# Mutating a minibinder against a CheB-type methylesterase domain

The starting design was a 78-residue helical minibinder, modelled against the CheB-type methylesterase domain of protein-glutamate methylesterase/protein-glutamine glutaminase 2 from Koribacter versatilis. All structures and binding outcomes here are predictions, with no experimental measurements behind them.

Target sequence: PVASRTTPSKIIAIGISTGGPNALLFMLSQLPADFAGTILIVQHMPEGFTQMFSNRLAESCAIEVKEAASGDLLLAGRALICPGNRHMRVRRMPMGDVVVLSDEPPVNGHRPSADVLFRSVAQEFGPKVVALIMTGMGEDGADAIGAVKAAGGLAVAQDEGSSVVFGMPKVAIERGNVNRVVALDALPNLLMVQSAAQ

Starting design: GYSERFIRIVRQLFREISPLPLNFEGLKKAPKVMFRLAEKYGLSFHQVEALEALIFEHGRARKGGVSSDYLYDFLKRR

Predicted complex (target, then binder):
């Protein structure tokens, strides 16, 4: 039953690309088992690789980490990684909030696309969203993170100094689409503080 | 799938990152090798994404994780 699982305090959405695997390992491995938020991740990565990647993260993390499947619940202490070659959205349902995967064409040349995820969470969760646009080439996510900001959520870009490739976050910053710019080593604390707020 | 040409590039990648130290200094240098090979061979974004995932898994293999032979087989099955 839905009532037996913990509703997340915040919906954290991450768009990330080149430099992402090590950054995600660093961040997620520091989160406690009782982390109150849920984490939805678009890492630009080909089909097949995302399962292997998810397994490696799960081995090093106290929180639950898995590759997303349609119908997976948004739960406190759970991180869901969008499979390569799929898009991931959220849907609010009477039984609980879930992820929904789809095979729509690439967005910004990417499938999964961070723009798809960011627009979906902004629409469904507004002020409950904390969105991170992190190290990566290109600009996927840079427009849609602005929808999170506009909906009252917190839009955060990884800073230049900690980025392997300062592309996606740079574009988001230049377009005025973020609230804060934060170094990688400060992101775990940011997530813990934001998810603890009621 | 991944072509035999791409797999040969992956072999070159692993040869070049193999002598790097298993610490943060070595991990920081592996993306530079990846970018140089991507430029040299005109690799697509999809191919670069695969190289990065392979570097990540290969680092785990050097620390007792997934072997390079396993990764070659994984690529052939894709």
């Amino acid at each position: 039953p839905v009532a037996s699982r913990t509703t997340p305090s915040k919906i954290i959405a991450i768009g990330i690309s080149t430099g992402g695997p090590n950054a995600l390992l660093f961040m997620l491995s520091q989160l406690p088992a009782d982390f109150a938020g849920t984490i939805l991740i678009v890492q630009h990565m080909p089909e097949g690789f995302t399962q292997m990647f998810s397994n490696r993260l799960a081995e090093s993390c106290a929180i639950e980490v898995k590759e997303a499947a349609s119908g997976d619940l948004l739960l406190a202490g759970r991180a869901l990684i969008c499979p390569g070659n799929r898009h991931m959205r959220v849907r609010r349902m009477p039984m609980g909030d879930v992820v929904v995967l789809s095979d729509e064409p690439p967005v910004n040349g990417h499938r999964p696309s961070a723009d798809v995820l960011f627009r979906s969470v902004a629409q469904e969760f507004g002020p409950k969203v904390v969105a991170l646009i992190m190290t990566g080439m290109g600009e996927d996510g840079a427009d849609a993170i602005g929808a999170v900001k506009a909906a009252g959520g917190l839009a955060v870009a990884q800073d230049e100094g900690s980025s392997v490739v300062f592309g996606m976050p740079k574009v988001a910053i230049e377009r005025g689409n973020v609230n804060r710019v934060v170094a990688l080593d400060a992101l775990p604390n940011l997530l813990m503080v934001q998810s603890a707020a009621q | 799938g991944y072509s035999e040409r791409f797999i040969r590039i992956v072999r070159q990648l692993f040869r070049e990152i193999s002598p790097l130290p298993l610490n943060f200094e070595g991990l920081k240098k592996a993306p530079k090798v990846m970018f140089r090979l991507a430029e040299k061979y005109g690799l697509s974004f999809h191919q670069v994404e695969a190289l990065e995932a392979l570097i990540f898994e290969h680092g785990r293999a050097r620390k007792g994780g997934v072997s390079s032979d396993y990764l070659y087989d994984f690529l052939k099955r894709r």

The binder's third helix formed the middle of the interface. Its A50, A53 and L54 gathered around target F49, its F56 lay between two target helices, and its E57 paired with target R56. On one flank, the second helix met the target loops bearing T18, M137, V164 and V165. On the other, the fourth helix covered target F49 and M52.

Each candidate was made from, and compared with, the best design up to that point, called the parent.

## The binder's tail and the loop-facing flank

The first candidate changed R to V at position 78 and was predicted to bind far worse. At the end of the binder chain, R78 had only grazed target E47 and G48, yet with valine no reliable bound arrangement emerged. Losing a positive charge near the acidic E47 may have mattered, but such light contact did not explain so large an effect.

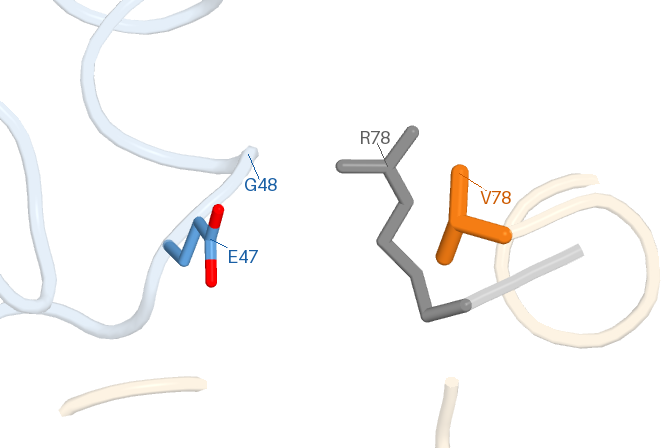
R to V at position 78, overlaid on the parent's pose near target E47 and G48, with the old side chain gray, the new one orange and target residues blue. Each close-up shows one of several predicted models, with close polar atoms joined by dashes; the description keeps to bonds found in a majority of the models.

Changing F to W at position 35 was predicted to be strongly deleterious. The phenylalanine, on the second helix, had rested against target T18, M137 and V165, whereas the tryptophan candidate could not be placed with confidence. The larger double ring probably did not fit among those loops.

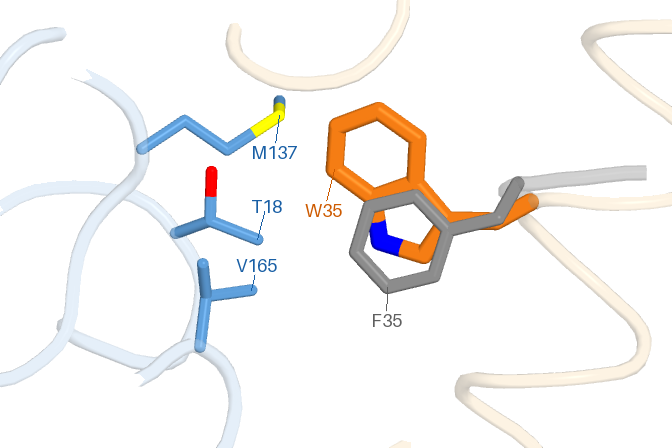
F to W at position 35, overlaid on the parent's pose beside target T18, M137 and V165.

With F to W at position 45, predicted affinity decreased sharply. Binder F45, on the third helix, had made no consistent contact with the target, and tryptophan left the whole binding mode uncertain. With no contact to lose, added bulk at the edge of the interface was a possible cause.

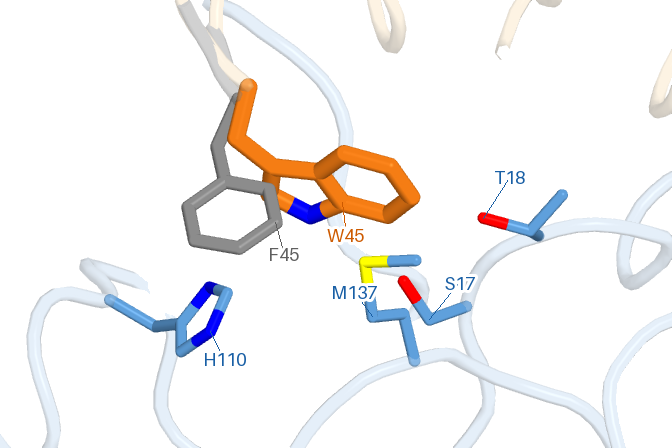
F to W at position 45, shown with target S17, T18, H110 and M137.

## The hydrophobic centre

The mutation L to F at position 54 was predicted to be very harmful. Leucine had leaned on target F49, and its replacement gave no dependable model of the complex. Both side chains are hydrophobic, so the likely difficulty was shape: a rigid ring needs room that a branched aliphatic chain does not.

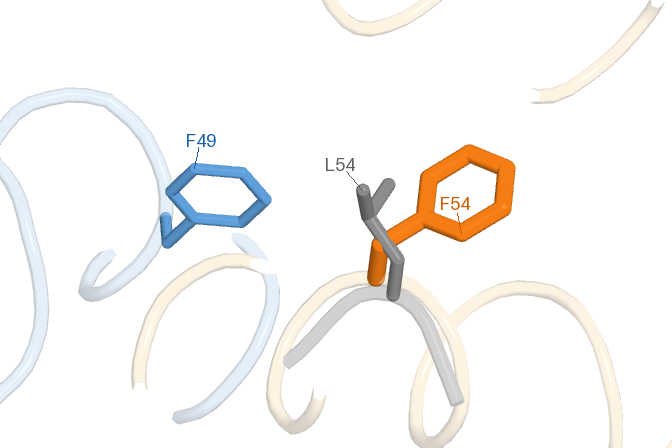
L to F at position 54, next to target F49.

A candidate with F to Y at position 56 was predicted to bind much worse. Binder F56 had nestled among target P21, N22, L25, F53 and R56, but with tyrosine the binder found no convincing placement. Tyrosine adds only a hydroxyl, which may have lacked space or a hydrogen-bond partner there. The starting design remained the parent.

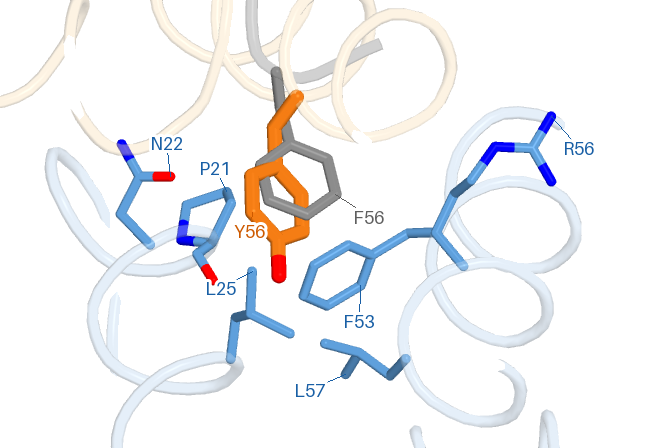
F to Y at position 56, overlaid on the parent's pose among target P21, N22, L25, F53, R56 and L57.

## The rim near target G109

Changing F to Q at position 45 was predicted to be strongly beneficial. Where phenylalanine had found no lasting partner, glutamine formed a hydrogen bond to the backbone of target G109. A slimmer, flexible side chain seemed to suit this rim, and the candidate became the parent.

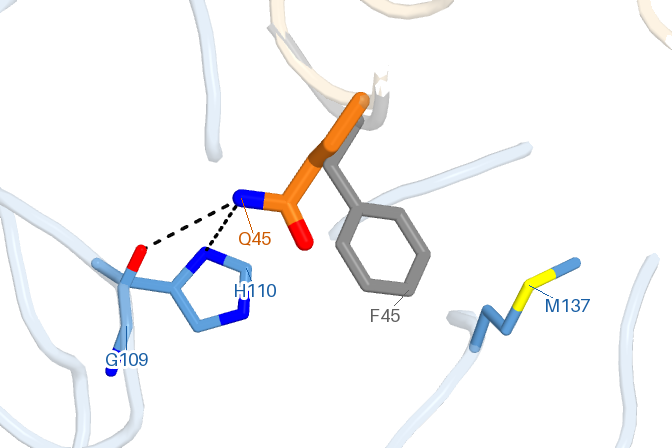
F to Q at position 45, with target G109, H110 and M137.

The next mutation, Q to L at position 45, was predicted to be neutral. Leucine gave up the hydrogen bond and only brushed target G109 and H110. This suggested that glutamine's advantage came mostly from removing aromatic bulk, a reading that also fitted the tryptophan result. A new hydrogen bond need not be the cause of a gain. The parent kept Q45.

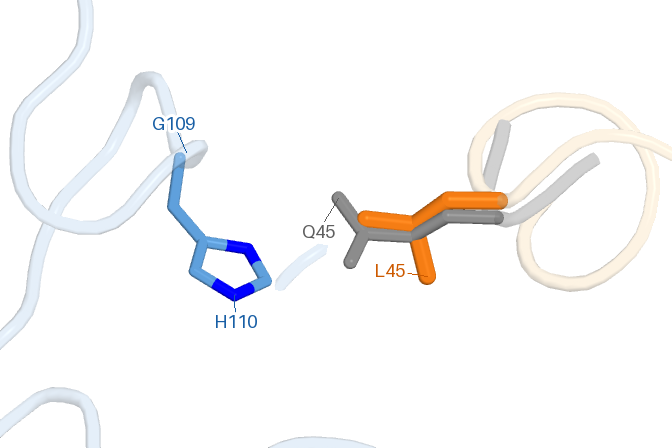
Q to L at position 45, beside target G109 and H110.

## Along the target helix from F49 to R56

Predicted affinity decreased steeply with F to I at position 74. On the fourth helix, the ring had covered target G48, F49 and M52. Isoleucine scarcely reached the latter two, and binder L71 also lost its contact with target M52. This patch apparently needed the reach and breadth of the ring as well as its hydrophobicity.

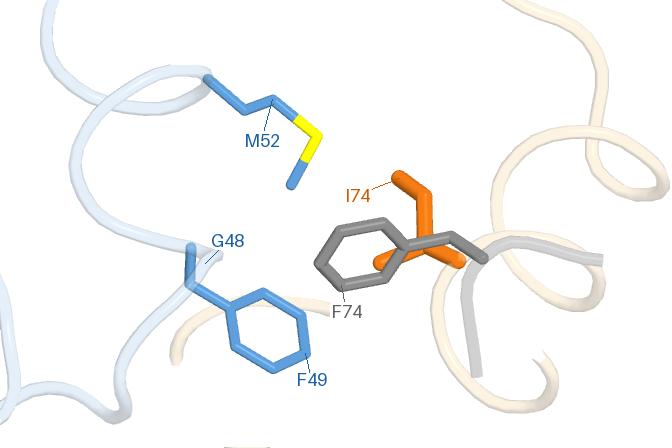
F to I at position 74, facing target G48, F49 and M52.

The candidate carrying E to D at position 57 was predicted to bind worse. Like glutamate, aspartate lay against target M52 and formed a salt bridge with target R56. Elsewhere, binder F35 and F56 gained contacts, while binder P31, Q45 and L71 lost theirs with target V164, G109 and M52, respectively. The shorter side chain may have shifted the binder to preserve the charge pair.

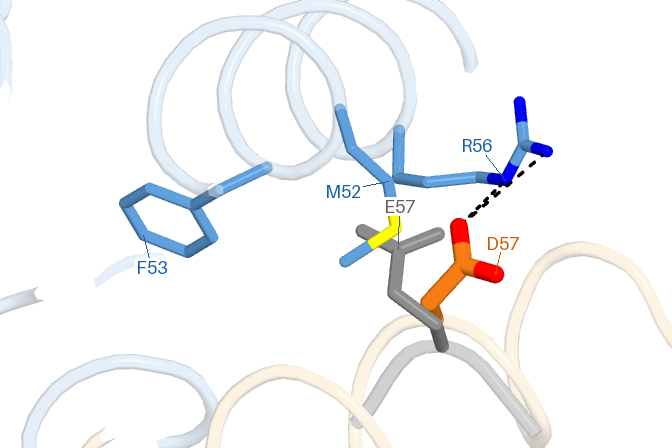
E to D at position 57, with target M52, F53 and R56.

Changing A to D at position 50 was predicted to be highly deleterious. Alanine had sat against target F49, whereas aspartate merely skimmed target P46. Binder Y2 and H46 lost their packing and Q45 its hydrogen bond, while new contacts appeared, including binder F24 with target F26. A charge is costly to bury against a hydrophobic ring, and the binder probably moved to avoid it.

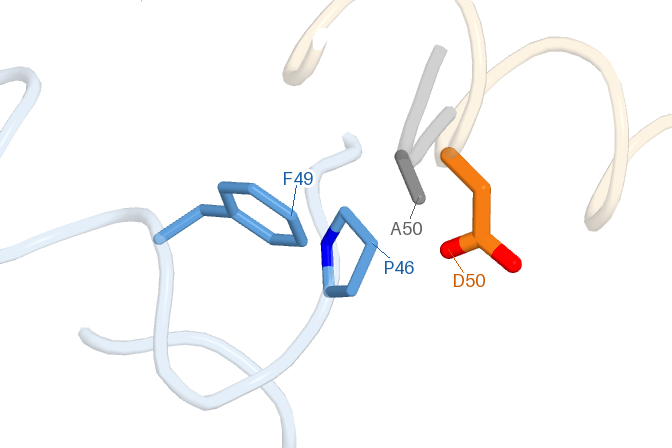
A to D at position 50, near target P46 and F49.

## The middle of the third helix

With E to N at position 52, predicted affinity increased greatly. Glutamate had touched target T18 and P21 and hydrogen-bonded to the backbone of G19. Asparagine kept the T18 and G19 interactions and added a bond to the backbone of target S17. Binder F24 also reached target S162, binder P31 met target T18, and binder E49 hydrogen-bonded to target H110.

A short, neutral amide can both donate and accept hydrogen bonds, which plausibly let the binder settle closer to this loop. N52 joined Q45 in the new parent.

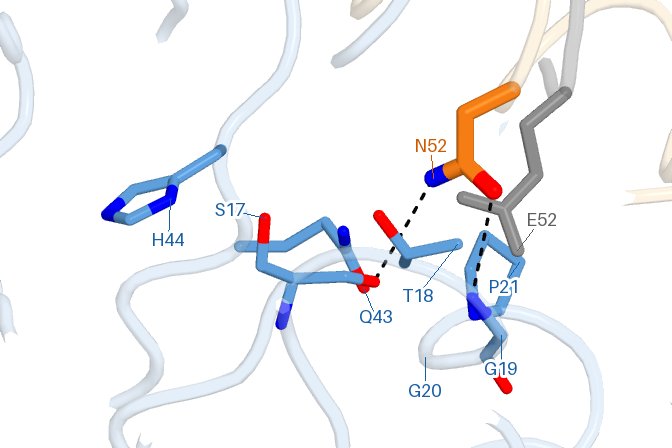
E to N at position 52, with target S17 through P21, Q43 and H44.

The mutation E to F at position 57 was predicted to be harmless, though it brought no gain. Phenylalanine lost the salt bridge to target R56, kept contact with M52 and added F53. The extra packing may have offset the lost charge pair. Taken with the aspartate result in an earlier parent, this suggested that reach mattered more than charge. E57 was retained.

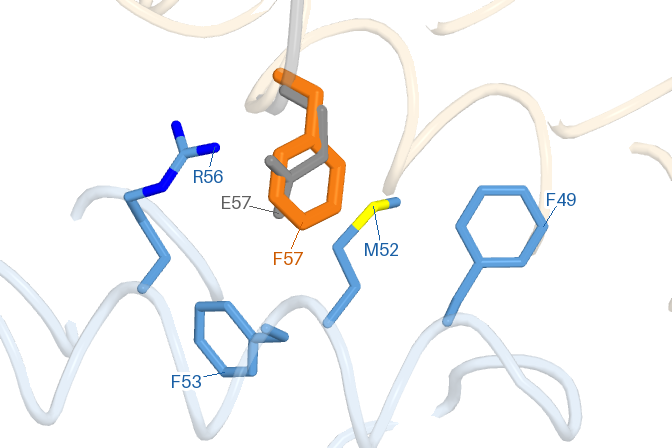
E to F at position 57, alongside target F49, M52, F53 and R56.

## The second helix against target T18 and V164

Changing P to I at position 31 was predicted to be helpful. Both residues contacted target T18 and V164, but with isoleucine, binder F24 and L27 also closed onto target V164. Proline lacks the backbone NH used in helical hydrogen bonds, so replacing it may have seated the helix better. The parent now carried I31, Q45 and N52.

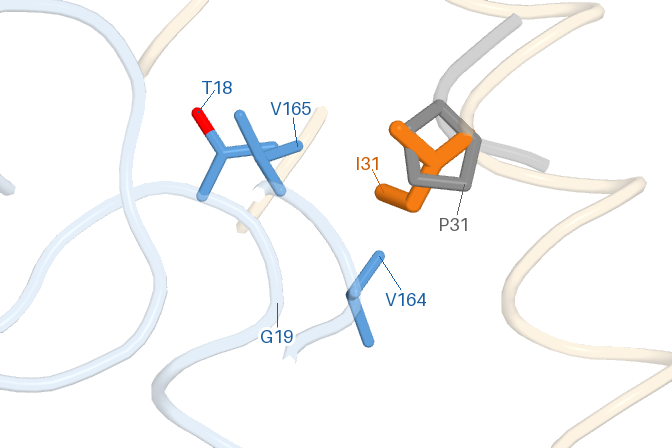
P to I at position 31, with target T18, G19, V164 and V165.

A candidate with F to Y at position 35 was predicted to bind about as well as the parent. Tyrosine stayed against target T18 and M137 and gained a hydrogen bond to T18, but no longer packed against V165. The exchange appeared even, and F35 stayed. The hydroxyl that had been so costly at position 56 was tolerated here, perhaps because it found a partner.

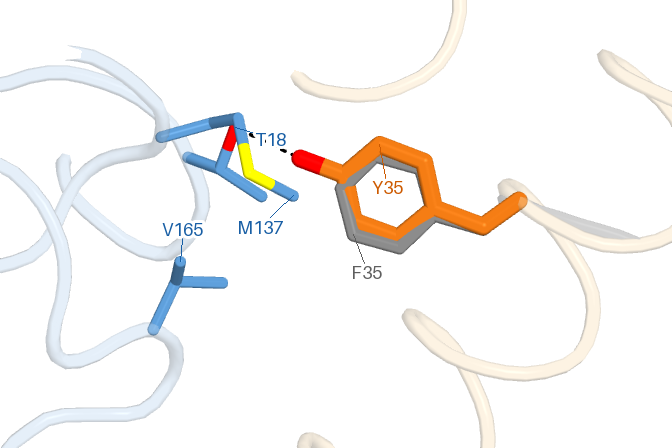
F to Y at position 35, among target T18, M137 and V165.

Predicted affinity was essentially unchanged by F to P at position 24. Phenylalanine had lain along target S162, S163 and V164, while proline made no persistent contact. The contacts alone did not explain this tolerance, although that peripheral packing may have contributed little. The parent kept F24.

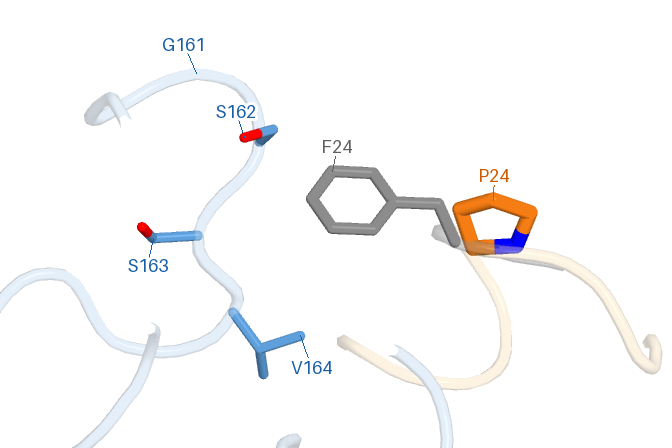
F to P at position 24, beside target G161 through V164.

## The whole interface

The best design combined P to I at position 31, F to Q at position 45 and E to N at position 52. It was predicted to bind far better than the start, and its interface was modelled with confidence.

Final design: GYSERFIRIVRQLFREISPLPLNFEGLKKAIKVMFRLAEKYGLSQHQVEALNALIFEHGRARKGGVSSDYLYDFLKRR

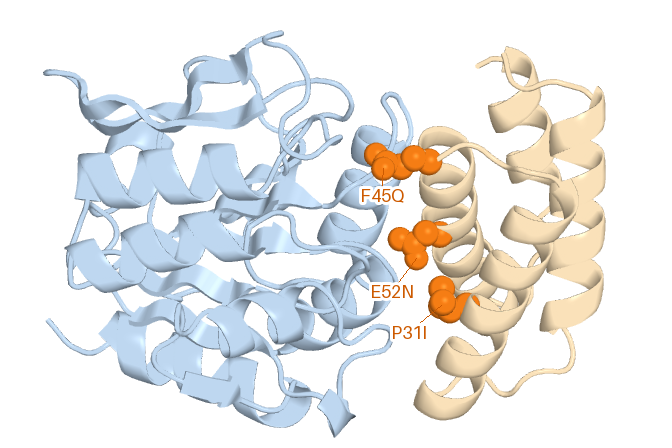
The final complex, with the target pale blue, the binder pale orange and the side chains that differ from the start shown as orange spheres.

Against this target, the predictions favored a closely fitted hydrophobic centre: a small A50 and an aliphatic L54 against target F49, with phenylalanines at binder positions 56 and 74. Facing the target's loops, they favored a short neutral amide at 52, isoleucine over proline at 31, a single aromatic ring at 35, and glutamine or leucine at 45. Binder position 57 accepted either glutamate or phenylalanine, and position 24 could do without its ring.

The predictions argued against aromatic bulk at 45, larger side chains at 35, 54 and 56, a negative charge at 50, shorter side chains at 57 and 74, and, for unclear reasons, valine in place of the terminal arginine.